# Design review: a minibinder for photoactive yellow protein

The target is photoactive yellow protein from Halorhodospira halophila.

Target sequence: MEHVAFGSEDIENTLAKMDDGQLDGLAFGAIQLDGDGNILQYNAAEGDITGRDPKQVIGKNFFKDVAPCTDSPEFYGKFKEGVASGNLNTMFEYTFDYQMTPTKVKVHMKKALSGDSYWVFVKRV

Starting binder: GRLEREIERALERNMERVLERALRDEDYDFYEYSAEEVVYDVLWDFLMEEYEDEGGSNRFMNIAQRVFQRVVERNFGKIERIVERARRRR

Predicted starting complex, target first:
Amino acid sequence: MEHVAFGSEDIENTLAKMDDGQLDGLAFGAIQLDGDGNILQYNAAEGDITGRDPKQVIGKNFFKDVAPCTDSPEFYGKFKEGVASGNLNTMFEYTFDYQMTPTKVKVHMKKALSGDSYWVFVKRV
Amino acid sequence: GRLEREIERALERNMERVLERALRDEDYDFYEYSAEEVVYDVLWDFLMEEYEDEGGSNRFMNIAQRVFQRVVERNFGKIERIVERARRRR
Repeated sequence: MEHVAFGSEDIENTLAKMDDGQLDGLAFGAIQLDGDGNILQYNAAEGDITGRDPKQVIGKNFFKDVAPCTDSPEFYGKFKEGVASGNLNTMFEYTFDYQMTPTKVKVHMKKALSGDSYWVFVKRV
Repeated sequence: GRLEREIERALERNMERVLERALRDEDYDFYEYSAEEVVYDVLWDFLMEEYEDEGGSNRFMNIAQRVFQRVVERNFGKIERIVERARRRR
């Protein structure tokens, strides 16, 4: 198991060093997006939460294709604001319900260290 | 600032009680978690519930994460003892 805490201050530094296998060892969902919301990485824990196959979602758009329930002011709106400001760091509760049993989660979105990319972390409430 | 001190006080006043309660919950599986992961899983959730209305702002998140890390580091020996004692009871 990778010992990284959901919500920790330096999570983006720790994750910048991880390969796919290490990301799959996290106890929480981890999704990396580009500034347009296209999926760059998607770990096993997120697949367990949402029922998606991590390999099948790479390159698809999170807000338009994979999780359209997140196309809302409370999620995608916060993502867009954070991308525009360059200071994405926000945490909130949400319910994922697209093609899955409705599941209440806590979401933490934070700008990644690399380039124009952003983390979305997810854990069950 | 005032918010920073309020968060710090809330964490320090409630840390032991919140941890002890969560770790006595038989449905909480923390076997593979480090002591740091336990405190983030339990005490961080307490903080976010206390400040539910503020949790969406970048300013609040940056302050809260910094204060939380500082409080955890200051109290880590006590946290480790609480978690280790709970593991032995399982």

All structures and binding effects described here are computed, and none is an experimental observation.

## E37N, M48L, N58Q

The first mutant combines E37N and M48L in helix 2 with N58Q in helix 3, and predicted affinity is essentially unchanged. Neither it nor the starting binder can be placed reliably on the target, so contacts offer no explanation. The starting design remains the baseline.

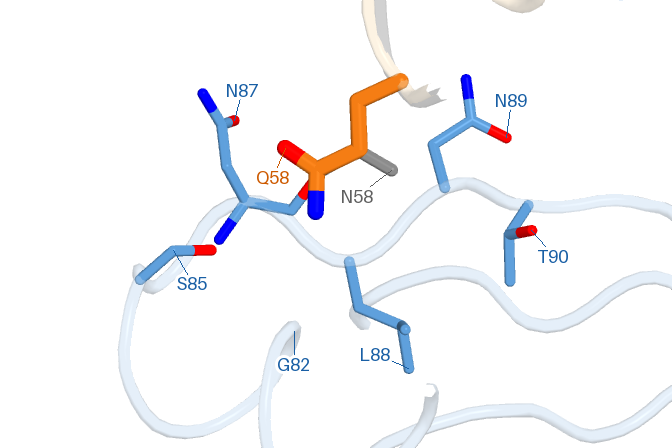
N58Q near target Asn87, Asn89 and Thr90, with the old side chain gray, the new one orange and target residues blue. Only one of the repeated predictions is pictured each time, with dashes for its possible hydrogen bonds; the text goes by what most predictions agree on, which may be fewer bonds.

## D41Y, S57L, M61Y

D41Y in helix 2, S57L in the following loop and M61Y in helix 3 are together disfavored by the calculation. All add bulk, but with the binding mode still uncertain, the loss cannot be traced to a clash.

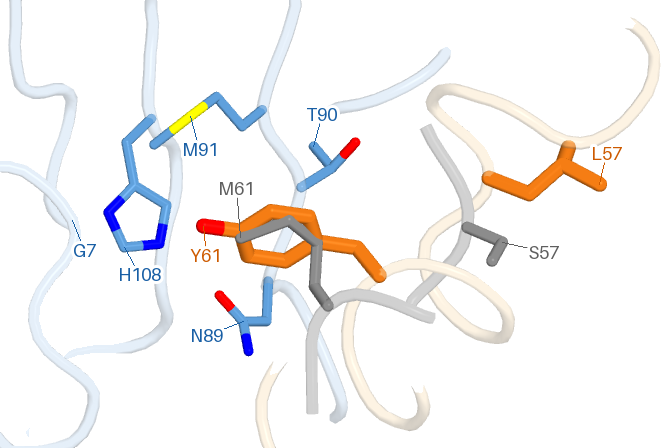
M61Y and S57L beside target Asn89, Met91 and His108.

## Y33I, S34N, E37M

With the loop edits Y33I and S34N, plus E37M in helix 2, predicted affinity falls. This stretch loses an aromatic ring and a negative charge, though no dependable structure shows whether either matters.

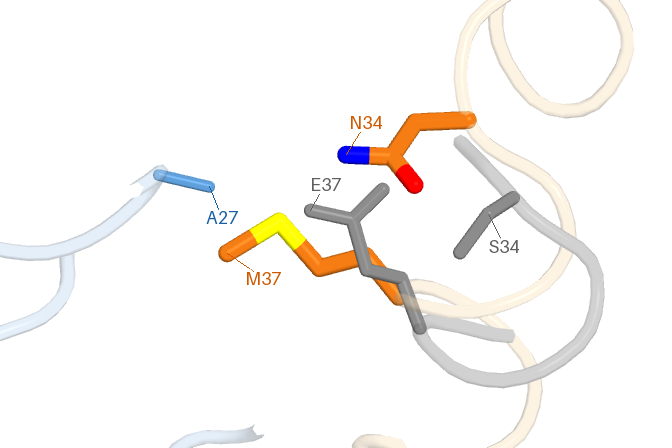
E37M and S34N with target Ala27, the old binder superposed on the new pose.

## E32D, F76M

E32D shortens a loop acid and F76M removes a ring from helix 3, with little effect on expected affinity. The binder's position remains unresolved, and neither edit is kept.

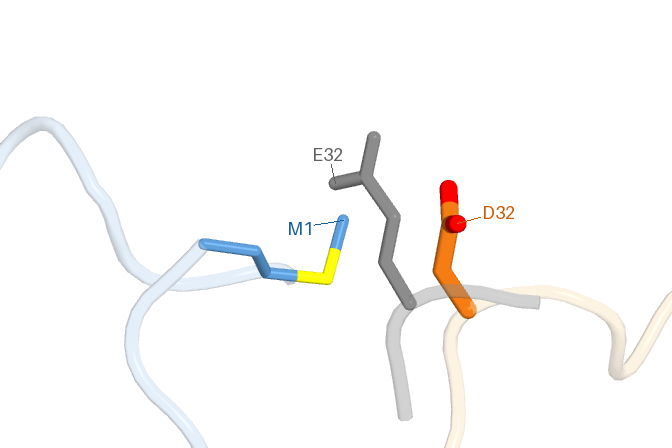
E32D beside target Met1.

## R21E, N62D, Q65L

A mutant carrying R21E in helix 1 with N62D and Q65L in helix 3 is less likely to bind, by the model. It makes an acidic binder more negative, but there are no trustworthy contacts to connect that change to the result.

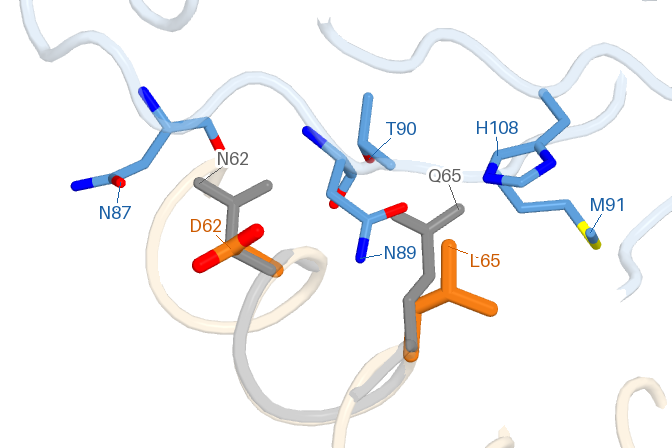
Q65L and N62D with target Asn89, Met91 and His108, the old binder superposed on the new pose.

## M61F, N62D, Q69N

M61F, N62D and Q69N, all in helix 3, are expected to reduce affinity. Sharing N62D with the previous mutant casts some suspicion on that edit, although it is not isolated and the placement is still uncertain.

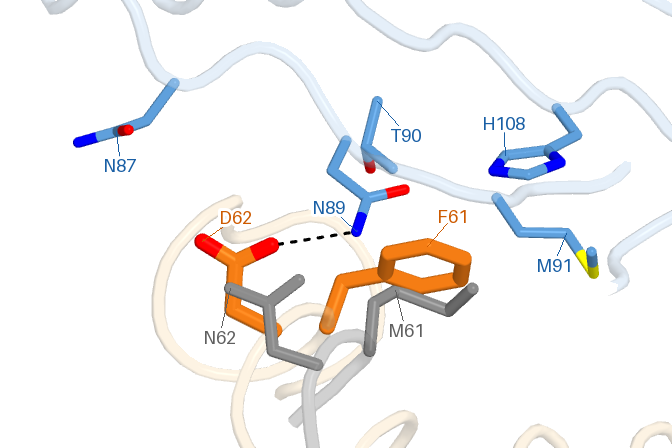
M61F and N62D near target Asn89, Met91 and His108.

## R21E, G55L, Q69R

The calculation is about indifferent to R21E combined with the loop edit G55L and with Q69R in helix 3. No clear binding mode emerges, and the starting design stays as the baseline.

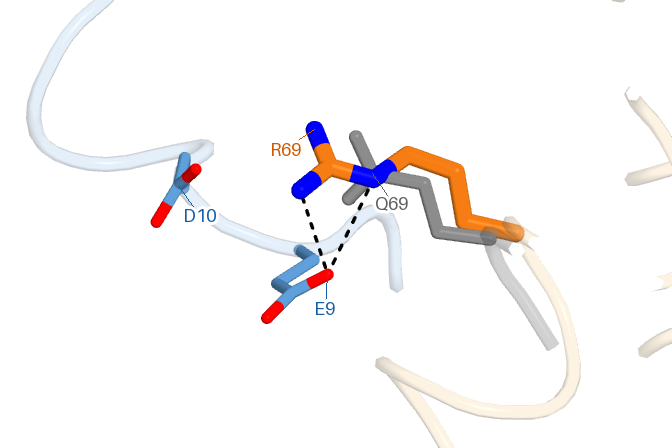
Q69R beside target Glu9 and Asp10.

## E20R, E50F

With E20R in helix 1 and E50F in helix 2, predicted affinity rises sharply, and this mutant becomes the baseline. The binder now has a well-defined position, yet neither Arg20 nor Phe50 makes a consistent contact with the target. The effect may be indirect: the edits reduce the binder's negative charge and could also steady its helical bundle. Their contributions cannot be separated.

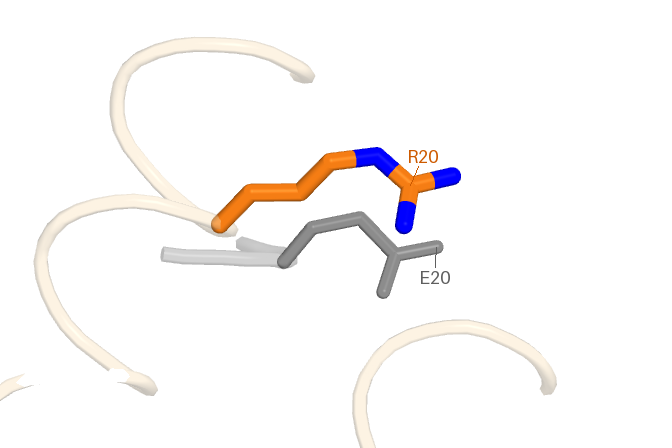
E20R, with no target residue near enough to show.

## E32D, Y51F, G77D

Adding E32D in the loop, Y51F in helix 2 and G77D in helix 3 is predicted to stabilize the complex, and all three are carried forward. Binder Asp32 rests against target Met1 as Glu32 does, while positions 51 and 77 have no lasting target contact before or after.

Elsewhere, binder Trp44 gains a hydrogen bond to the backbone of target Phe6. A better-seated tryptophan might explain the gain, though no single edit can be credited.

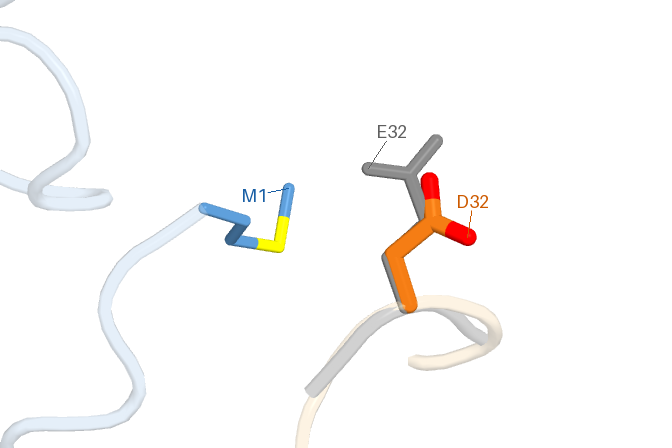
E32D next to target Met1.

## R21E, A35P

R21E in helix 1 and A35P at the start of helix 2 leave predicted affinity about level, so the baseline stands. Neither position engages the target. Binder Asp41 gains a backbone hydrogen bond to target Lys123, and binder Ser34 loses contact with target His3. Binder Trp44 gains packing against target Phe6 but loses its bond to the Gly7 backbone. These shifts may cancel out.

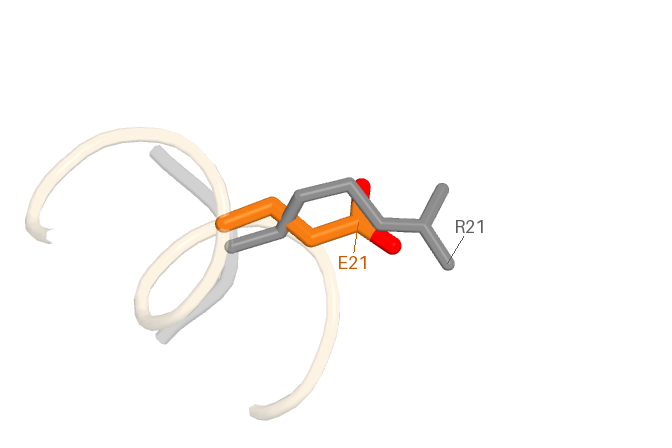
R21E, with no target residue in range.

## Y40I, W44E, Q65R

Y40I and W44E in helix 2, together with Q65R in helix 3, are strongly disfavored by the calculation, and the binder loses its defined position.

In the baseline, binder Tyr40 lies across target Ala5, Gly7 and Ser8. Binder Trp44 hydrogen-bonds to the target backbone at Phe6 and Gly7 and sits against Gly7 and Met91. Binder Gln65 bonds to the backbone of target Gly7 and Ser8 and to Asn89 and Lys110, and touches Glu9. Flat rings and a neutral amide suit this stretch of small residues and accessible backbone. Replacing them all probably dismantles the center of the interface.

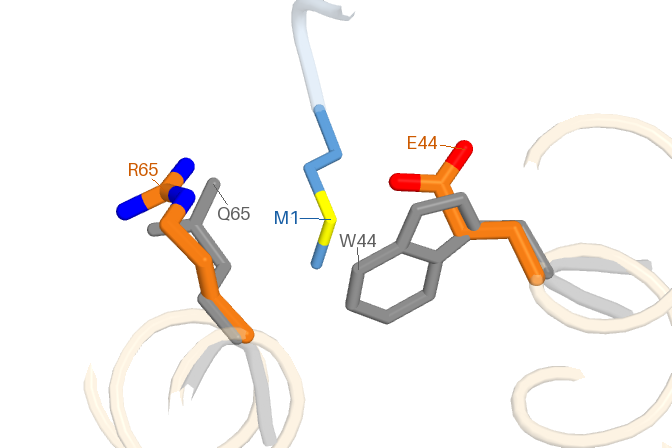
Q65R and W44E with target Met1, the old binder superposed on the new pose.

## E26P, G55M, N62D

Predicted affinity falls steeply with the loop edits E26P and G55M plus N62D in helix 3, and the placement becomes unreliable. In the baseline, binder Glu26 has no persistent contact, Gly55 grazes target Met91, and Asn62 hydrogen-bonds to target Asn89. Aspartate lacks the amide's hydrogen-bond donor, which could help explain why each N62D mutant fares poorly. Distorted loops are another possible cause.

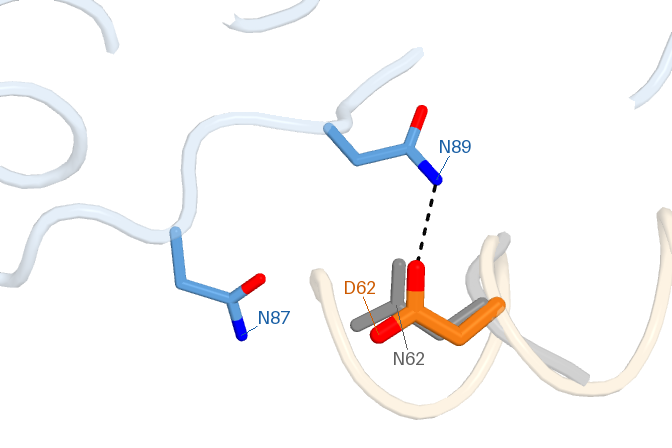
N62D beside target Asn87 and Asn89.

## W44L, Q69K

W44L in helix 2 paired with Q69K in helix 3 is predicted to destabilize the complex. Binder Leu44 still meets target Gly7 and Met91 but, lacking the indole NH, loses the bonds to the Phe6 and Gly7 backbone. Binder Lys69 forms salt bridges with target Glu9 and Asp10, where Gln69 simply leans on Glu9.

Binder Met61 also parts from target His108, and binder Gln65 from target Lys110. These losses apparently outweigh both the new salt bridges and the separation of binder Asp45 from the like-charged target Glu93.

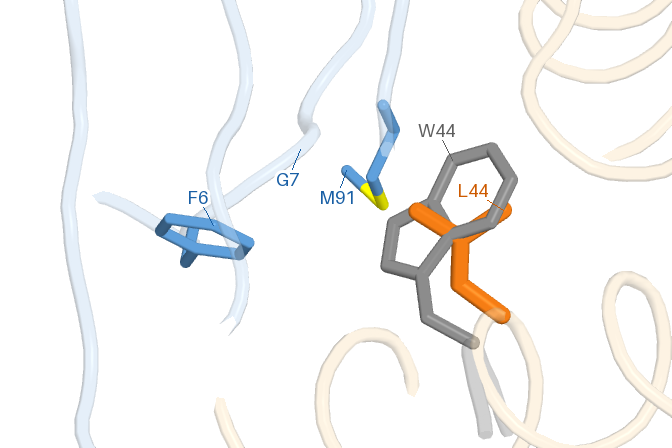
W44L among target Phe6, Gly7 and Met91.

## E36I, G56Q

E36I in helix 2 and G56Q in the following loop are expected to reduce affinity greatly, leaving no dependable binding mode. In the baseline, binder Glu36 only brushes target Ala5, whereas the backbone of binder Gly56 hydrogen-bonds to target Thr90 and the Met91 backbone. Glutamine might disturb that close approach, but isoleucine could also unsettle helix 2.

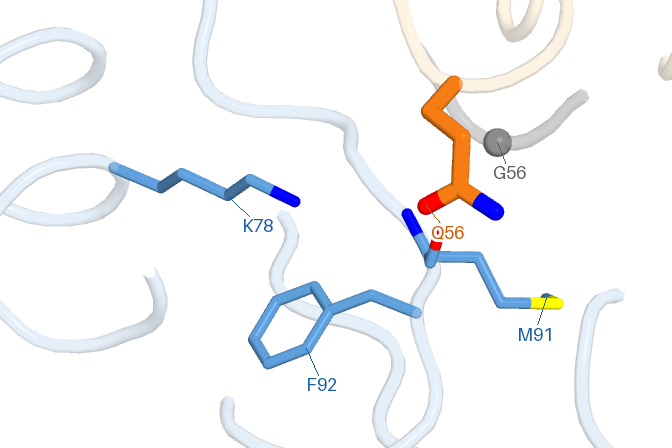
G56Q with target Lys78, Met91 and Phe92.

## G1S, A35P, F68M

G1S at the N terminus, A35P in helix 2 and F68M in helix 3 are expected to enhance affinity, and they join the baseline. None of these positions holds a steady target contact before or after, so the interface does not explain the gain. Proline can suit a helix's first turn and methionine may adjust internal packing, although A35P brings no gain when paired with R21E.

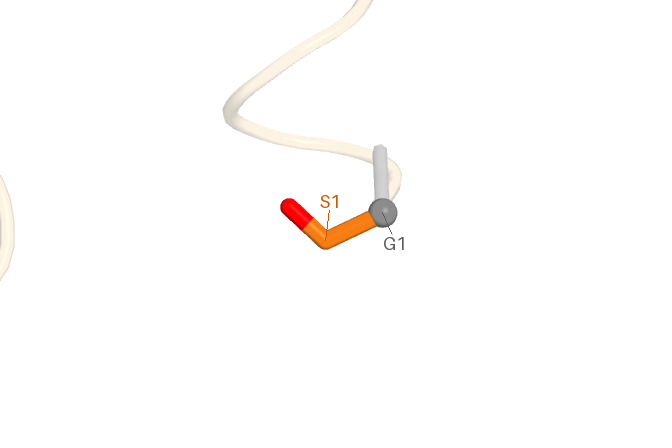
G1S, with no target residue close enough to draw.

## Y40Q, Q69R

With Y40Q in helix 2 and Q69R in helix 3, the mutant is far less likely to bind, by the model. Binder Gln40 still touches target Ala5 and Ser8 but no longer covers Gly7. Hydrogen bonds from binder Trp44 and Gln65 to the target backbone, at Phe6 and Ser8 respectively, also disappear.

Binder Arg69 adds salt bridges to target Glu9 and Asp10, binder Gln65 gains a bond to target His108, and binder Asp45 is no longer close to target Glu93. The loss despite these changes suggests that the tyrosine ring helps align its neighbors.

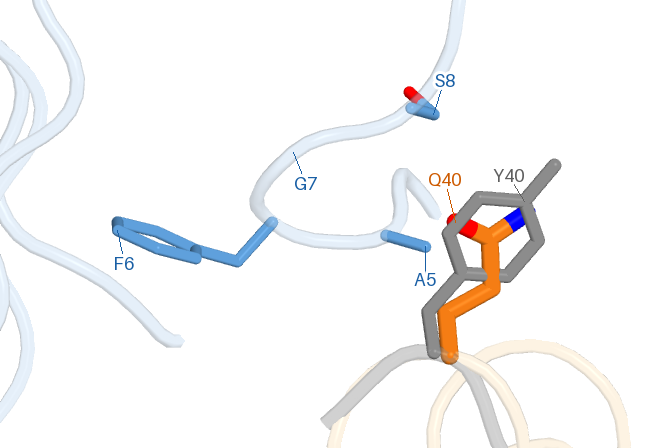
Y40Q against target Ala5, Phe6, Gly7 and Ser8.

## G56M, Q69R

Combining the loop edit G56M with Q69R makes little difference to predicted affinity, and neither is kept. Binder Met56 retains the backbone bond to target Thr90 and replaces the one to Met91 with packing, so glycine is apparently not essential. Binder Arg69 again pairs with target Glu9 and Asp10.

Binder Tyr33 gains a hydrogen bond and packing with target Lys123, while binder Asp41 trades its salt bridge there for a backbone bond to target Lys106. Binder Met61 loses contact with target His108. Tolerance of Q69R here points to Y40Q as the likelier cause of the previous loss.

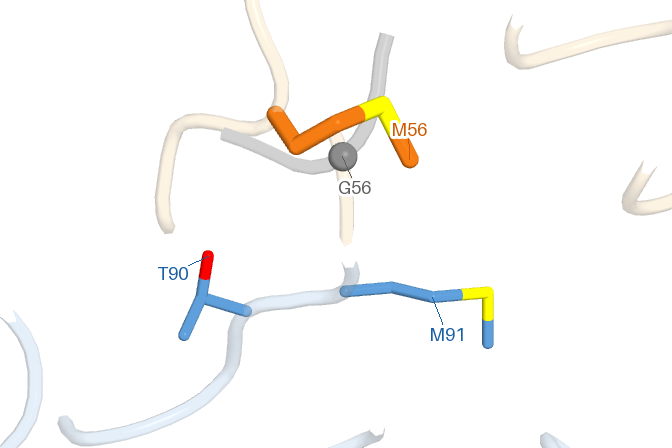
G56M beside target Thr90 and Met91.

## The resulting design and what the target wants

The best design carries G1S, E20R, E32D, A35P, E50F, Y51F, F68M and G77D. The calculation favors it strongly over the start and models its interface with confidence.

Final sequence: SRLEREIERALERNMERVLRRALRDEDYDFYDYSPEEVVYDVLWDFLMEFFEDEGGSNRFMNIAQRVMQRVVERNFDKIERIVERARRRR

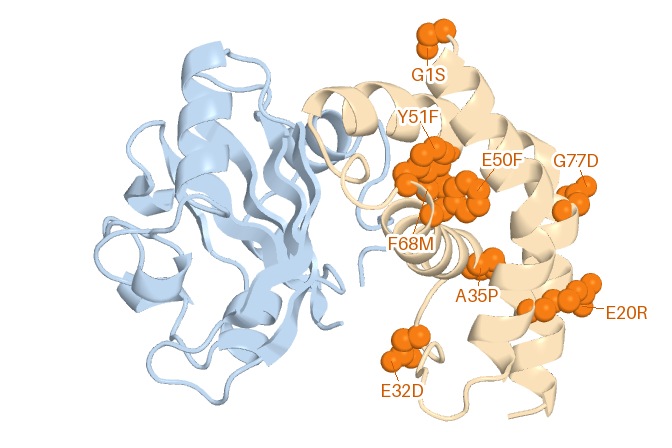
The final complex, with the target pale blue, the binder pale orange and side chains that differ from the start as orange spheres.

The predictions favor a binder that spans the target's N-terminal loop and the strands around Met91 and His108. At the center, they favor aromatic rings at binder positions 40 and 44, with tyrosine covering target Gly7 and tryptophan also bonding to the backbone. Neutral amides at binder positions 58, 62 and 65 suit the polar groups around target Asn89, and binder Met48 and Met61 supply flexible nonpolar surface against target Met91. Binder position 56 offers its backbone to target Thr90. At the edges, binder Glu37, Asp41 and Asp45 meet target His3, Lys123 and Lys106, respectively.

The calculations argue against removing those rings, placing an acid at binder position 62, or relying on salt bridges from position 69 to replace hydrogen bonds to the target backbone. These preferences are inferred from contacts and combined edits. Apart from E32D, every retained edit lies outside the steady contact surface, so the predictions favor preserving the central contacts while adjusting the charge and packing of the scaffold behind them.